Engineer: The target is ferredoxin from Bacteria candidate phyla: MDTEKIKIGKLMIDRNLCIGAASCIAVAPSTFELDPDNKAVLRRKAMPPTSDATARADLEDQGVDDEMLLLAAKSCPTQAIIVYDEEGKQIYP

The starting minibinder is: SARRILRLWAKSFRRAYGKQDPEAARTVEEIARMSLDEAVEELIRLGRELARKGPAYRKMAIALIGFGEFLAFLVPEERQ

Computed backbone of the complex, before any changes:
């Protein structure tokens, strides 16, 4: 079974850990941006960007590959991006 | 693989910025077809070029330079 094929259910960003390294924005520019406090936030459909837990279905870009979202999270030097599967289980970090 | 990651990234760049700057998105699609070490160099060059155009281009410049540096890190030295 291919354990590299995951389905992400939601993401959140721990603002206390985020140092504004911008690696997630660089890796997934359709999903992440920096807010005025230089913290990464998730771009959402018809809603302001947020660091709060955001369902995959509510993300601005529905065409982004889950592999790229996970890679963006792994690129974060402080592991500030928390990734959950469709059952709500944390799968990264 | 770095090749697959670059291809997926180029699509994300187009979705993020293609309406705002179709020419930049087309250039990125062309860069995505280059060798990996050429792509790294061209992404950073394009990002620096756009950054000089002013603050409206800052987000694109960050994405281009940042991903170019990330891609360089991802590719083994032998295949850069």
């Amino acid at each position: 079974m291919d354990t590299e094929k995951i389905k992400i259910g939601k993401l959140m960003i721990d603002r206390n850990l985020c140092i504004g390294a911008a690696s997630c924005i660089a890796v997934a520019p359709s999903t992440f941006e920096l807010d005025p406090d230089n913290k990464a936030v998730l771009r959402r459909k018809a809603m302001p960007p947020t660091s709060d837990a955001t369902a995959r279905a509510d993300l601005e870009d529905q065409g982004v590959d889950d592999e790229m979202l996970l890679l963006a999270a792994k690129s974060c030097p402080t592991q500030a991006i928390i990734v959950y599967d469709e059952e709500g289980k944390q799968i990264y970090p | 693989s770095a090749r697959r990651i670059l291809r997926l990234w180029a699509k994300s760049f187009r979705r993020a910025y293609g309406k705002q700057d179709p020419e930049a998105a087309r250039t990125v699609e062309e860069i995505a077809r280059m060798s990996l070490d050429e792509a790294v160099e061209e992404l950073i060059r394009l990002g620096r070029e756009l950054a000089r155009k002013g603050p409206a281009y800052r987000k694109m410049a960050i994405a281009l330079i940042g991903f170019g540096e990330f891609l360089a890190f991802l590719v083994p030295e032998e295949r850069q």

Analyst: All structures and binding outcomes here are computed, with no experimental measurement behind them.

Engineer: Does the L8K variant bind more tightly or more loosely than the starting design?

Analyst: More tightly, by prediction, so it becomes the template. In the binder's first helix, L8 rests against target D65 and M68. Lysine keeps that packing and adds salt bridges to target D65 and E67, probably suiting this acidic patch through its long chain and charged tip. Binder R4 trades its bridge to target D65 for one to E4.

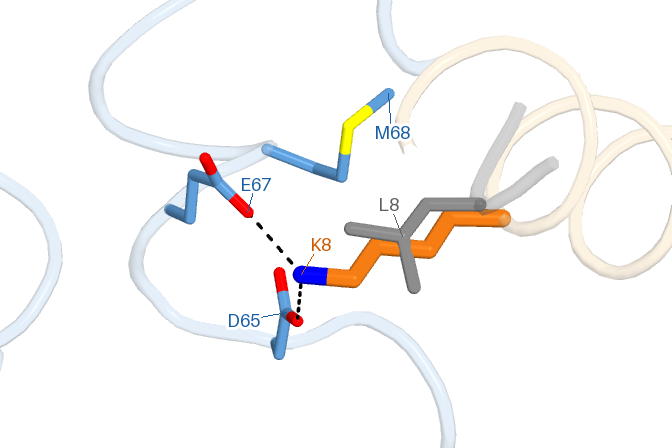
L8K beside target D65, E67 and M68, with the old side chain gray, the new one orange and target residues blue. Only one of the repeated predictions is pictured each time, with dashes for its possible hydrogen bonds; the discussion ignores those that don't recur across predictions.

Engineer: Relative to the template, is the K8E, S12T, F67L, F70M variant a tighter or looser binder?

Analyst: Much looser, as modelled, with no reliable placement. Glutamate at binder position 8 would face the acids that lysine pairs with, so repulsion is plausible. The other mutations alter side chains near target A26, V27 and P29, however, so the blame cannot be assigned.

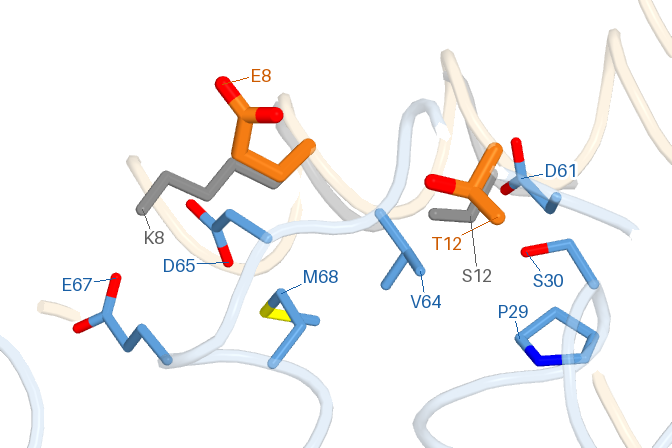
K8E and S12T laid onto the template's pose, near target P29, D65, E67 and M68.

Engineer: Following R15K, how does binding compare with the template?

Analyst: It is predicted to be worse. In the first helix, binder R15 lies against target loop residues D61 and G63, forming a salt bridge with D61 and a hydrogen bond to the G63 backbone. Lysine keeps the charge but yields no dependable pose, suggesting that arginine's reach and hydrogen bonding matter too.

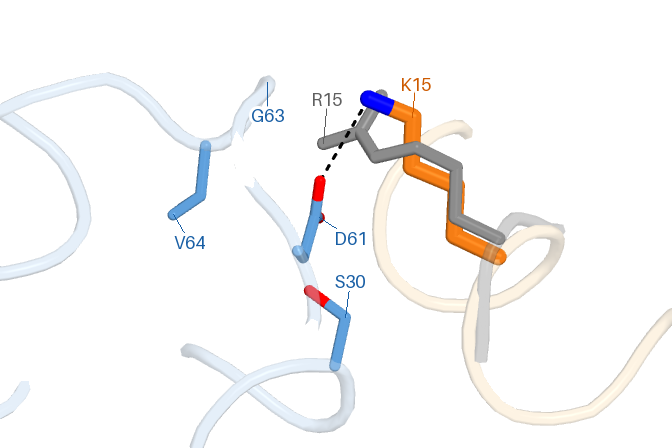
R15K beside target D61, G63 and V64.

Engineer: Does R15A bind more tightly or more loosely than the template?

Analyst: More loosely, in the prediction. Alanine only grazes target S30 and D61, and binder R4 loses its bridge to target E4. Binder S12 gains hydrogen bonds to target S30, apparently too little compensation for the missing arginine.

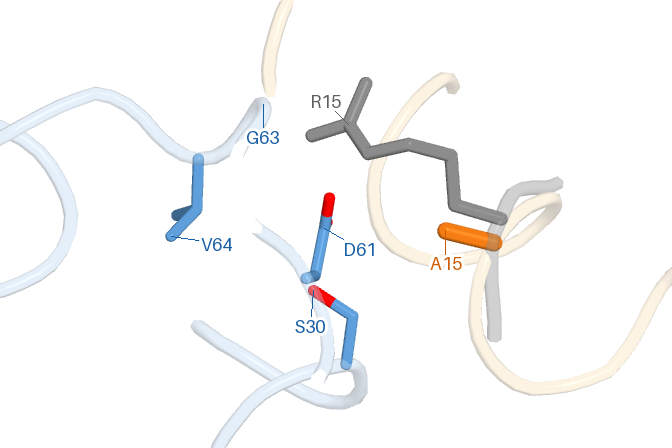
R15A beside target S30, D61 and G63.

Engineer: Is the R4N, W9E, R15Y, F67M variant tighter or looser?

Analyst: Far looser, as computed, and its position is uncertain. It removes two arginines that pair with target acids, replaces a tryptophan lying on target V27 with another acid, and changes a phenylalanine near target A26. Any of these could contribute.

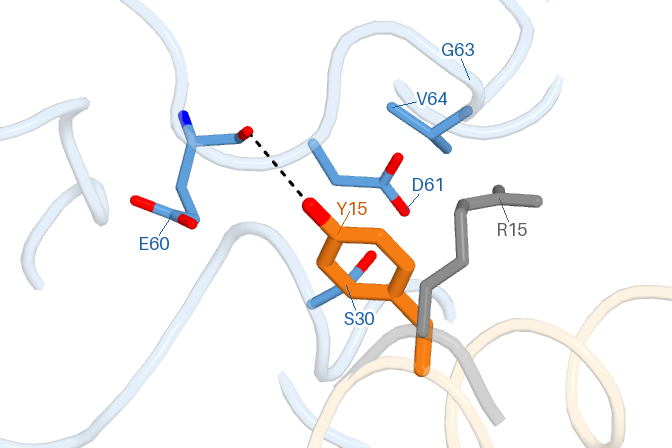
R15Y beside target E60, D61 and G63.

Engineer: Following W9F alone, how does the binder compare?

Analyst: Predicted binding is much worse. Binder W9, in the first helix, sits against target V27 and hydrogen bonds to the A26 backbone. Phenylalanine is aromatic but smaller and lacks the ring NH, which may explain why no convincing pose emerges.

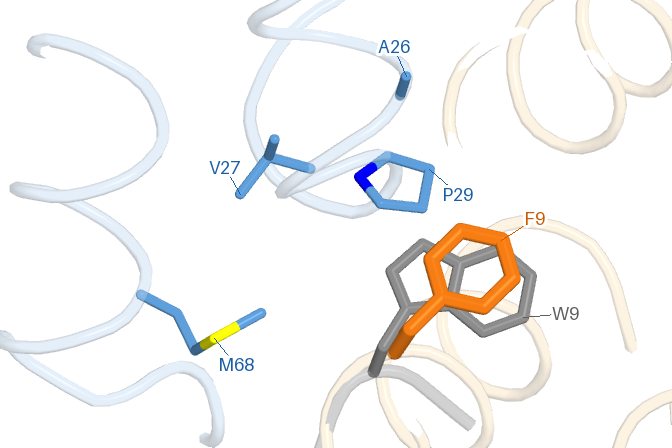
W9F beside target A26, V27, P29 and M68.

Engineer: Does R4S bind more tightly or more loosely?

Analyst: More loosely, as modelled. Near the start of the first helix, binder R4 forms salt bridges with target E4 and E67. Serine makes no lasting contact, presumably because it is short and uncharged.

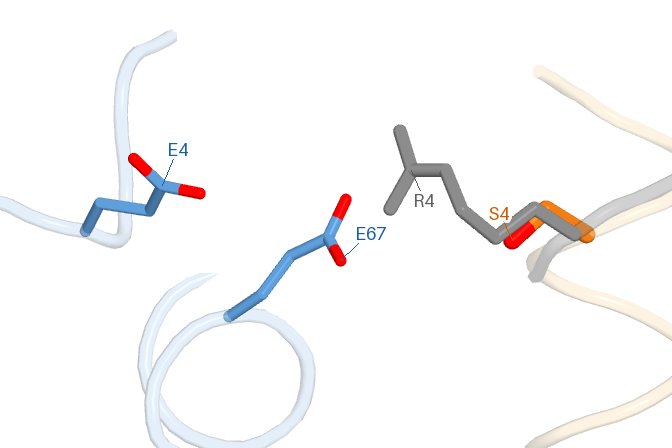
R4S beside target E4 and E67.

Engineer: Relative to the template, is the S12L, F13Y, R15P, A63S variant tighter or looser?

Analyst: Looser, by prediction, with no trustworthy pose. Binder positions 12, 13 and 63 all border target P29 in the template. Proline at 15 removes the arginine's contacts and could distort the helix, but this combination cannot separate the mutations' effects.

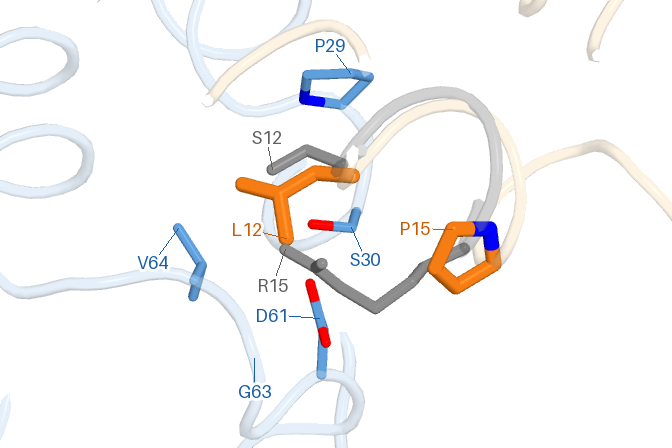
S12L and R15P laid onto the template's pose, near target P29, D61 and V64.

Engineer: Following S12L, K59Q, A63T and F73L, how does binding compare?

Analyst: It is predicted to be far better, and all four join K8 in the template. Where binder S12 meets only target P29, leucine reaches A28, P29, V64 and M68, a nonpolar patch suited to it.

In the binder's fourth helix, K59 has no steady partner, whereas Q59 lies against target E33 and hydrogen bonds to the L34 backbone. Binder T63 settles onto target A26 and P29, which alanine only brushes, and position 73 stays out of contact. Binder F67 closes on target A26, while binder R4 loses target E4. No single mutation can take the credit from this comparison.

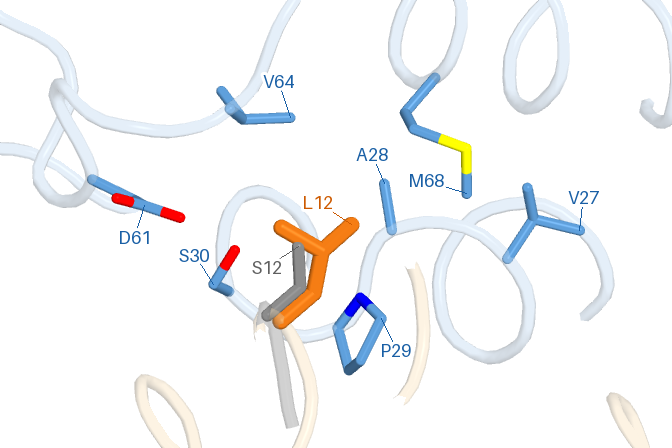
S12L beside target A28, P29, V64 and M68.

Engineer: Does Q59K bind more tightly or more loosely than this new template?

Analyst: Much more loosely, as computed. This reversal isolates position 59 and shows that glutamine matters in this template. Lysine only skims target L34, losing the backbone hydrogen bond and the packing against E33. A nearby acid evidently does not guarantee a salt bridge.

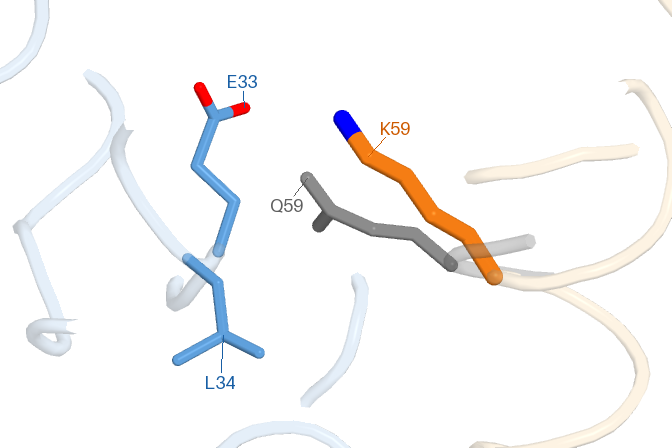
Q59K beside target E33 and L34.

Engineer: Is the Q59S variant tighter or looser?

Analyst: Far looser, in the prediction. The binder adopts a different pose, with serine just brushing target I19. Serine can form hydrogen bonds, but is probably too short to replace glutamine along the target strand at E33 and L34.

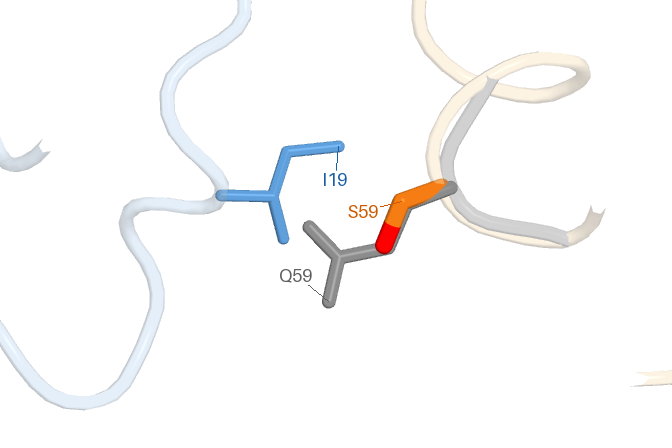
Q59S near target I19, with the old binder laid onto the new pose.

Engineer: Following W9P, L12N, F13L and F67M, how does the binder compare?

Analyst: It is expected to bind much worse, and cannot be placed reliably. Proline removes binder W9's hydrogen bond donor and may disrupt the helix, while asparagine puts a polar group where leucine meets a nonpolar patch. Their effects cannot be separated from those of the two phenylalanine mutations.

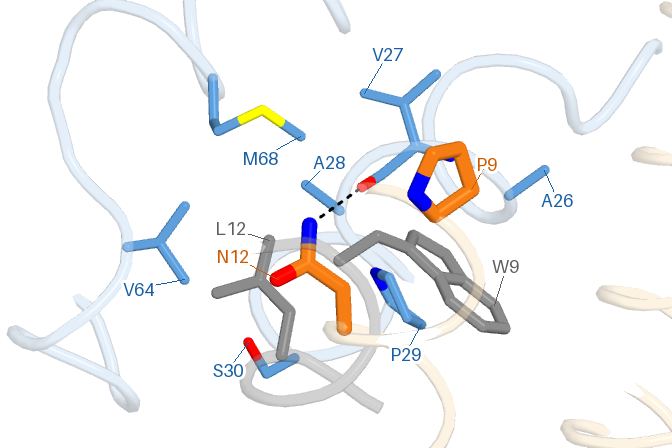
L12N and W9P beside target A26, V27, P29 and V64.

Engineer: Does L12V alone bind more tightly or more loosely?

Analyst: Far more loosely, by prediction, with no settled pose. Valine is hydrophobic too, but shorter and less favorable in a helix. It likely cannot span the target patch from A28 and P29 to V64 and M68 as leucine does.

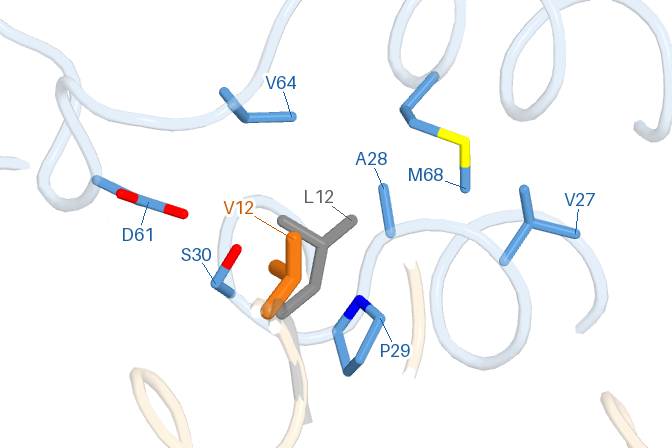
L12V laid onto the template's pose, near target A28, P29, V64 and M68.

Engineer: Relative to the template, is P76E tighter or looser?

Analyst: Much tighter, as modelled, so E76 enters the template. Neither residue at this fourth-helix position makes steady contact with the target, although binder Y17 now rests on target P29. The contacts do not explain so large a gain. Replacing proline may stabilize the helix, but that is an inference.

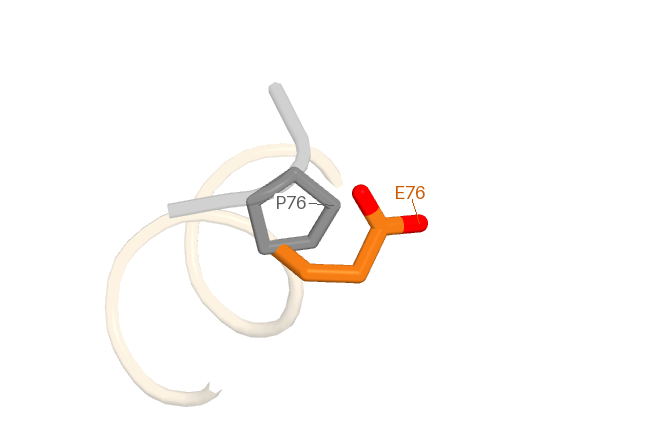
P76E, with no target residue close enough to be drawn.

Engineer: Following F67E, how does binding compare with that template?

Analyst: Predicted binding is far worse. Binder F67, in the fourth helix, lightly touches target A26 and V27, while glutamate holds no contact. Binder I5 also loses target E67, and binder Y17 loses target P29. The ring may support the surrounding packing in a way a charged group cannot.

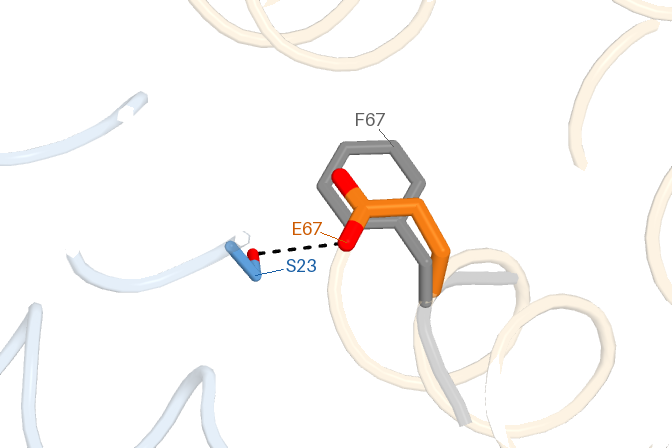
F67E near target S23, with the old binder laid onto the new pose.

Engineer: Does the F13M, R15N, A16M, G66K variant bind more tightly or more loosely?

Analyst: Much more loosely, as computed, and in a different pose. Binder position 15 loses its bridge to target D61, position 16 moves from target P29 and S30 to L34, and binder K66 meets target P77. Larger side chains at 16 and 66 might crowd the original fit, though neither is tested alone.

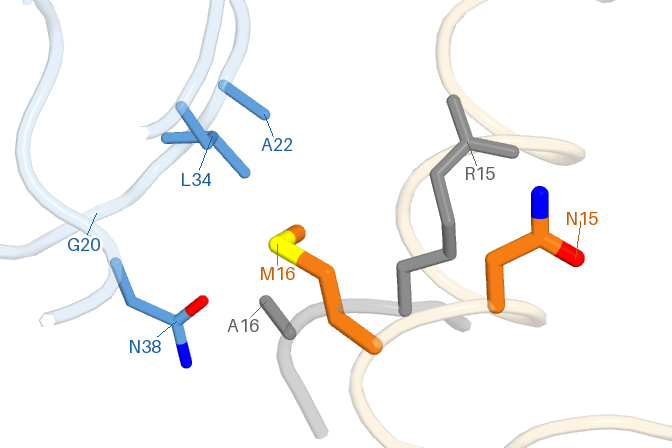
A16M and R15N near target A22, L34 and N38, with the old binder laid onto the new pose.

Engineer: Is the F13I, I62A, F67V, F70L variant tighter or looser?

Analyst: Far looser, by prediction, with no clear docking position. In the template, binder F70 covers target V27 and L71, while the other three make only glancing contacts. Every replacement is smaller, so the combination may leave gaps at the interface or within the binder.

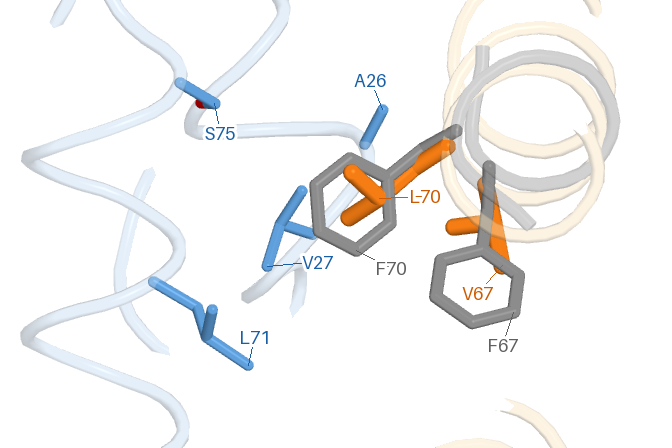
F70L and F67V laid onto the template's pose, near target A26, V27 and L71.

Engineer: Following Q59R, how does the binder compare?

Analyst: It is modelled to bind worse. In the current template, binder Q59 fits against target I25 and E33 and hydrogen bonds to the L34 backbone. Arginine merely grazes E33. Together with lysine and serine, this suggests a preference for a neutral amide of glutamine's length.

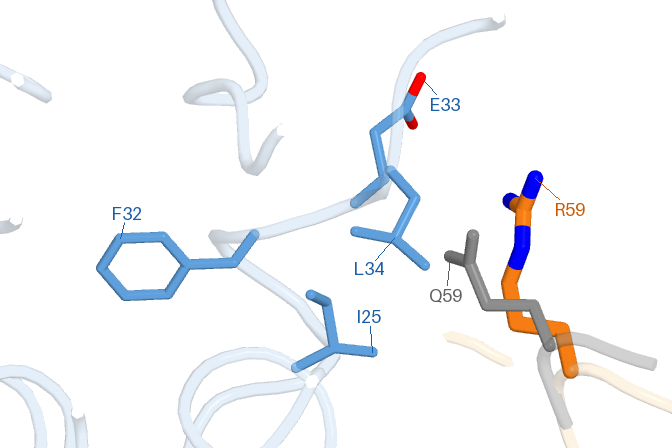
Q59R beside target I25, E33 and L34.

Engineer: Does L12P bind more tightly or more loosely?

Analyst: Far more loosely, in the prediction. Proline keeps target V64 but loses A28, P29 and M68. Binder I5 and Y17 also lose target E67 and P29, respectively. As with valine, short reach is a likely cause, perhaps compounded by helix strain.

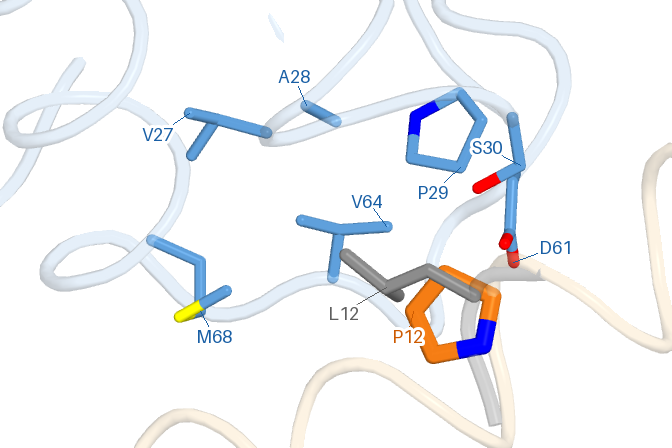
L12P beside target A28, P29, V64 and M68.

Engineer: Which design is best overall?

Analyst: The one carrying L8K, S12L, K59Q, A63T, F73L and P76E. Its interface is confidently modelled, and its predicted binding is far better than the starting design's.

Its sequence is: SARRILRKWAKLFRRAYGKQDPEAARTVEEIARMSLDEAVEELIRLGRELARKGPAYRQMAITLIGFGEFLALLVEEERQ

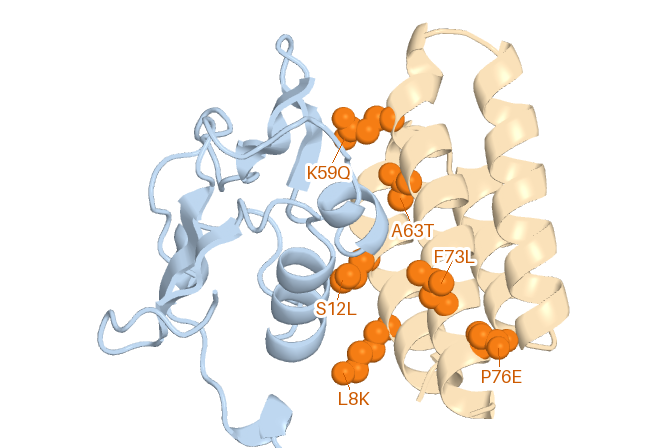
The final complex, with the target pale blue, the binder pale orange and side chains that differ from the start as orange spheres.

Engineer: What does this target want from a binder?

Analyst: The predictions favor long, positive side chains on the first helix facing the target's acids: binder R4 at target E67, K8 at D65 and E67, and arginine specifically at 15 for D61. Between these, they favor binder W9 for target V27 and the A26 backbone, and binder L12 across target A28, P29, V64 and M68. Binder I5, A16 and Y17 extend that packing.

On the fourth helix, they favor glutamine at 59 for the target L34 backbone, phenylalanine over glutamate at 67 and, away from the interface, glutamate over proline at 76. Binder T63 and F70 cover nonpolar target surface, and binder R58 hydrogen bonds to target N38, though their separate contributions are untested.

The predictions argue against shortening the side chains at 4, 12 and 15, placing proline in the first helix, or putting positive charge at 59. Even conservative mutations such as W9F, L12V and R15K weaken predicted binding.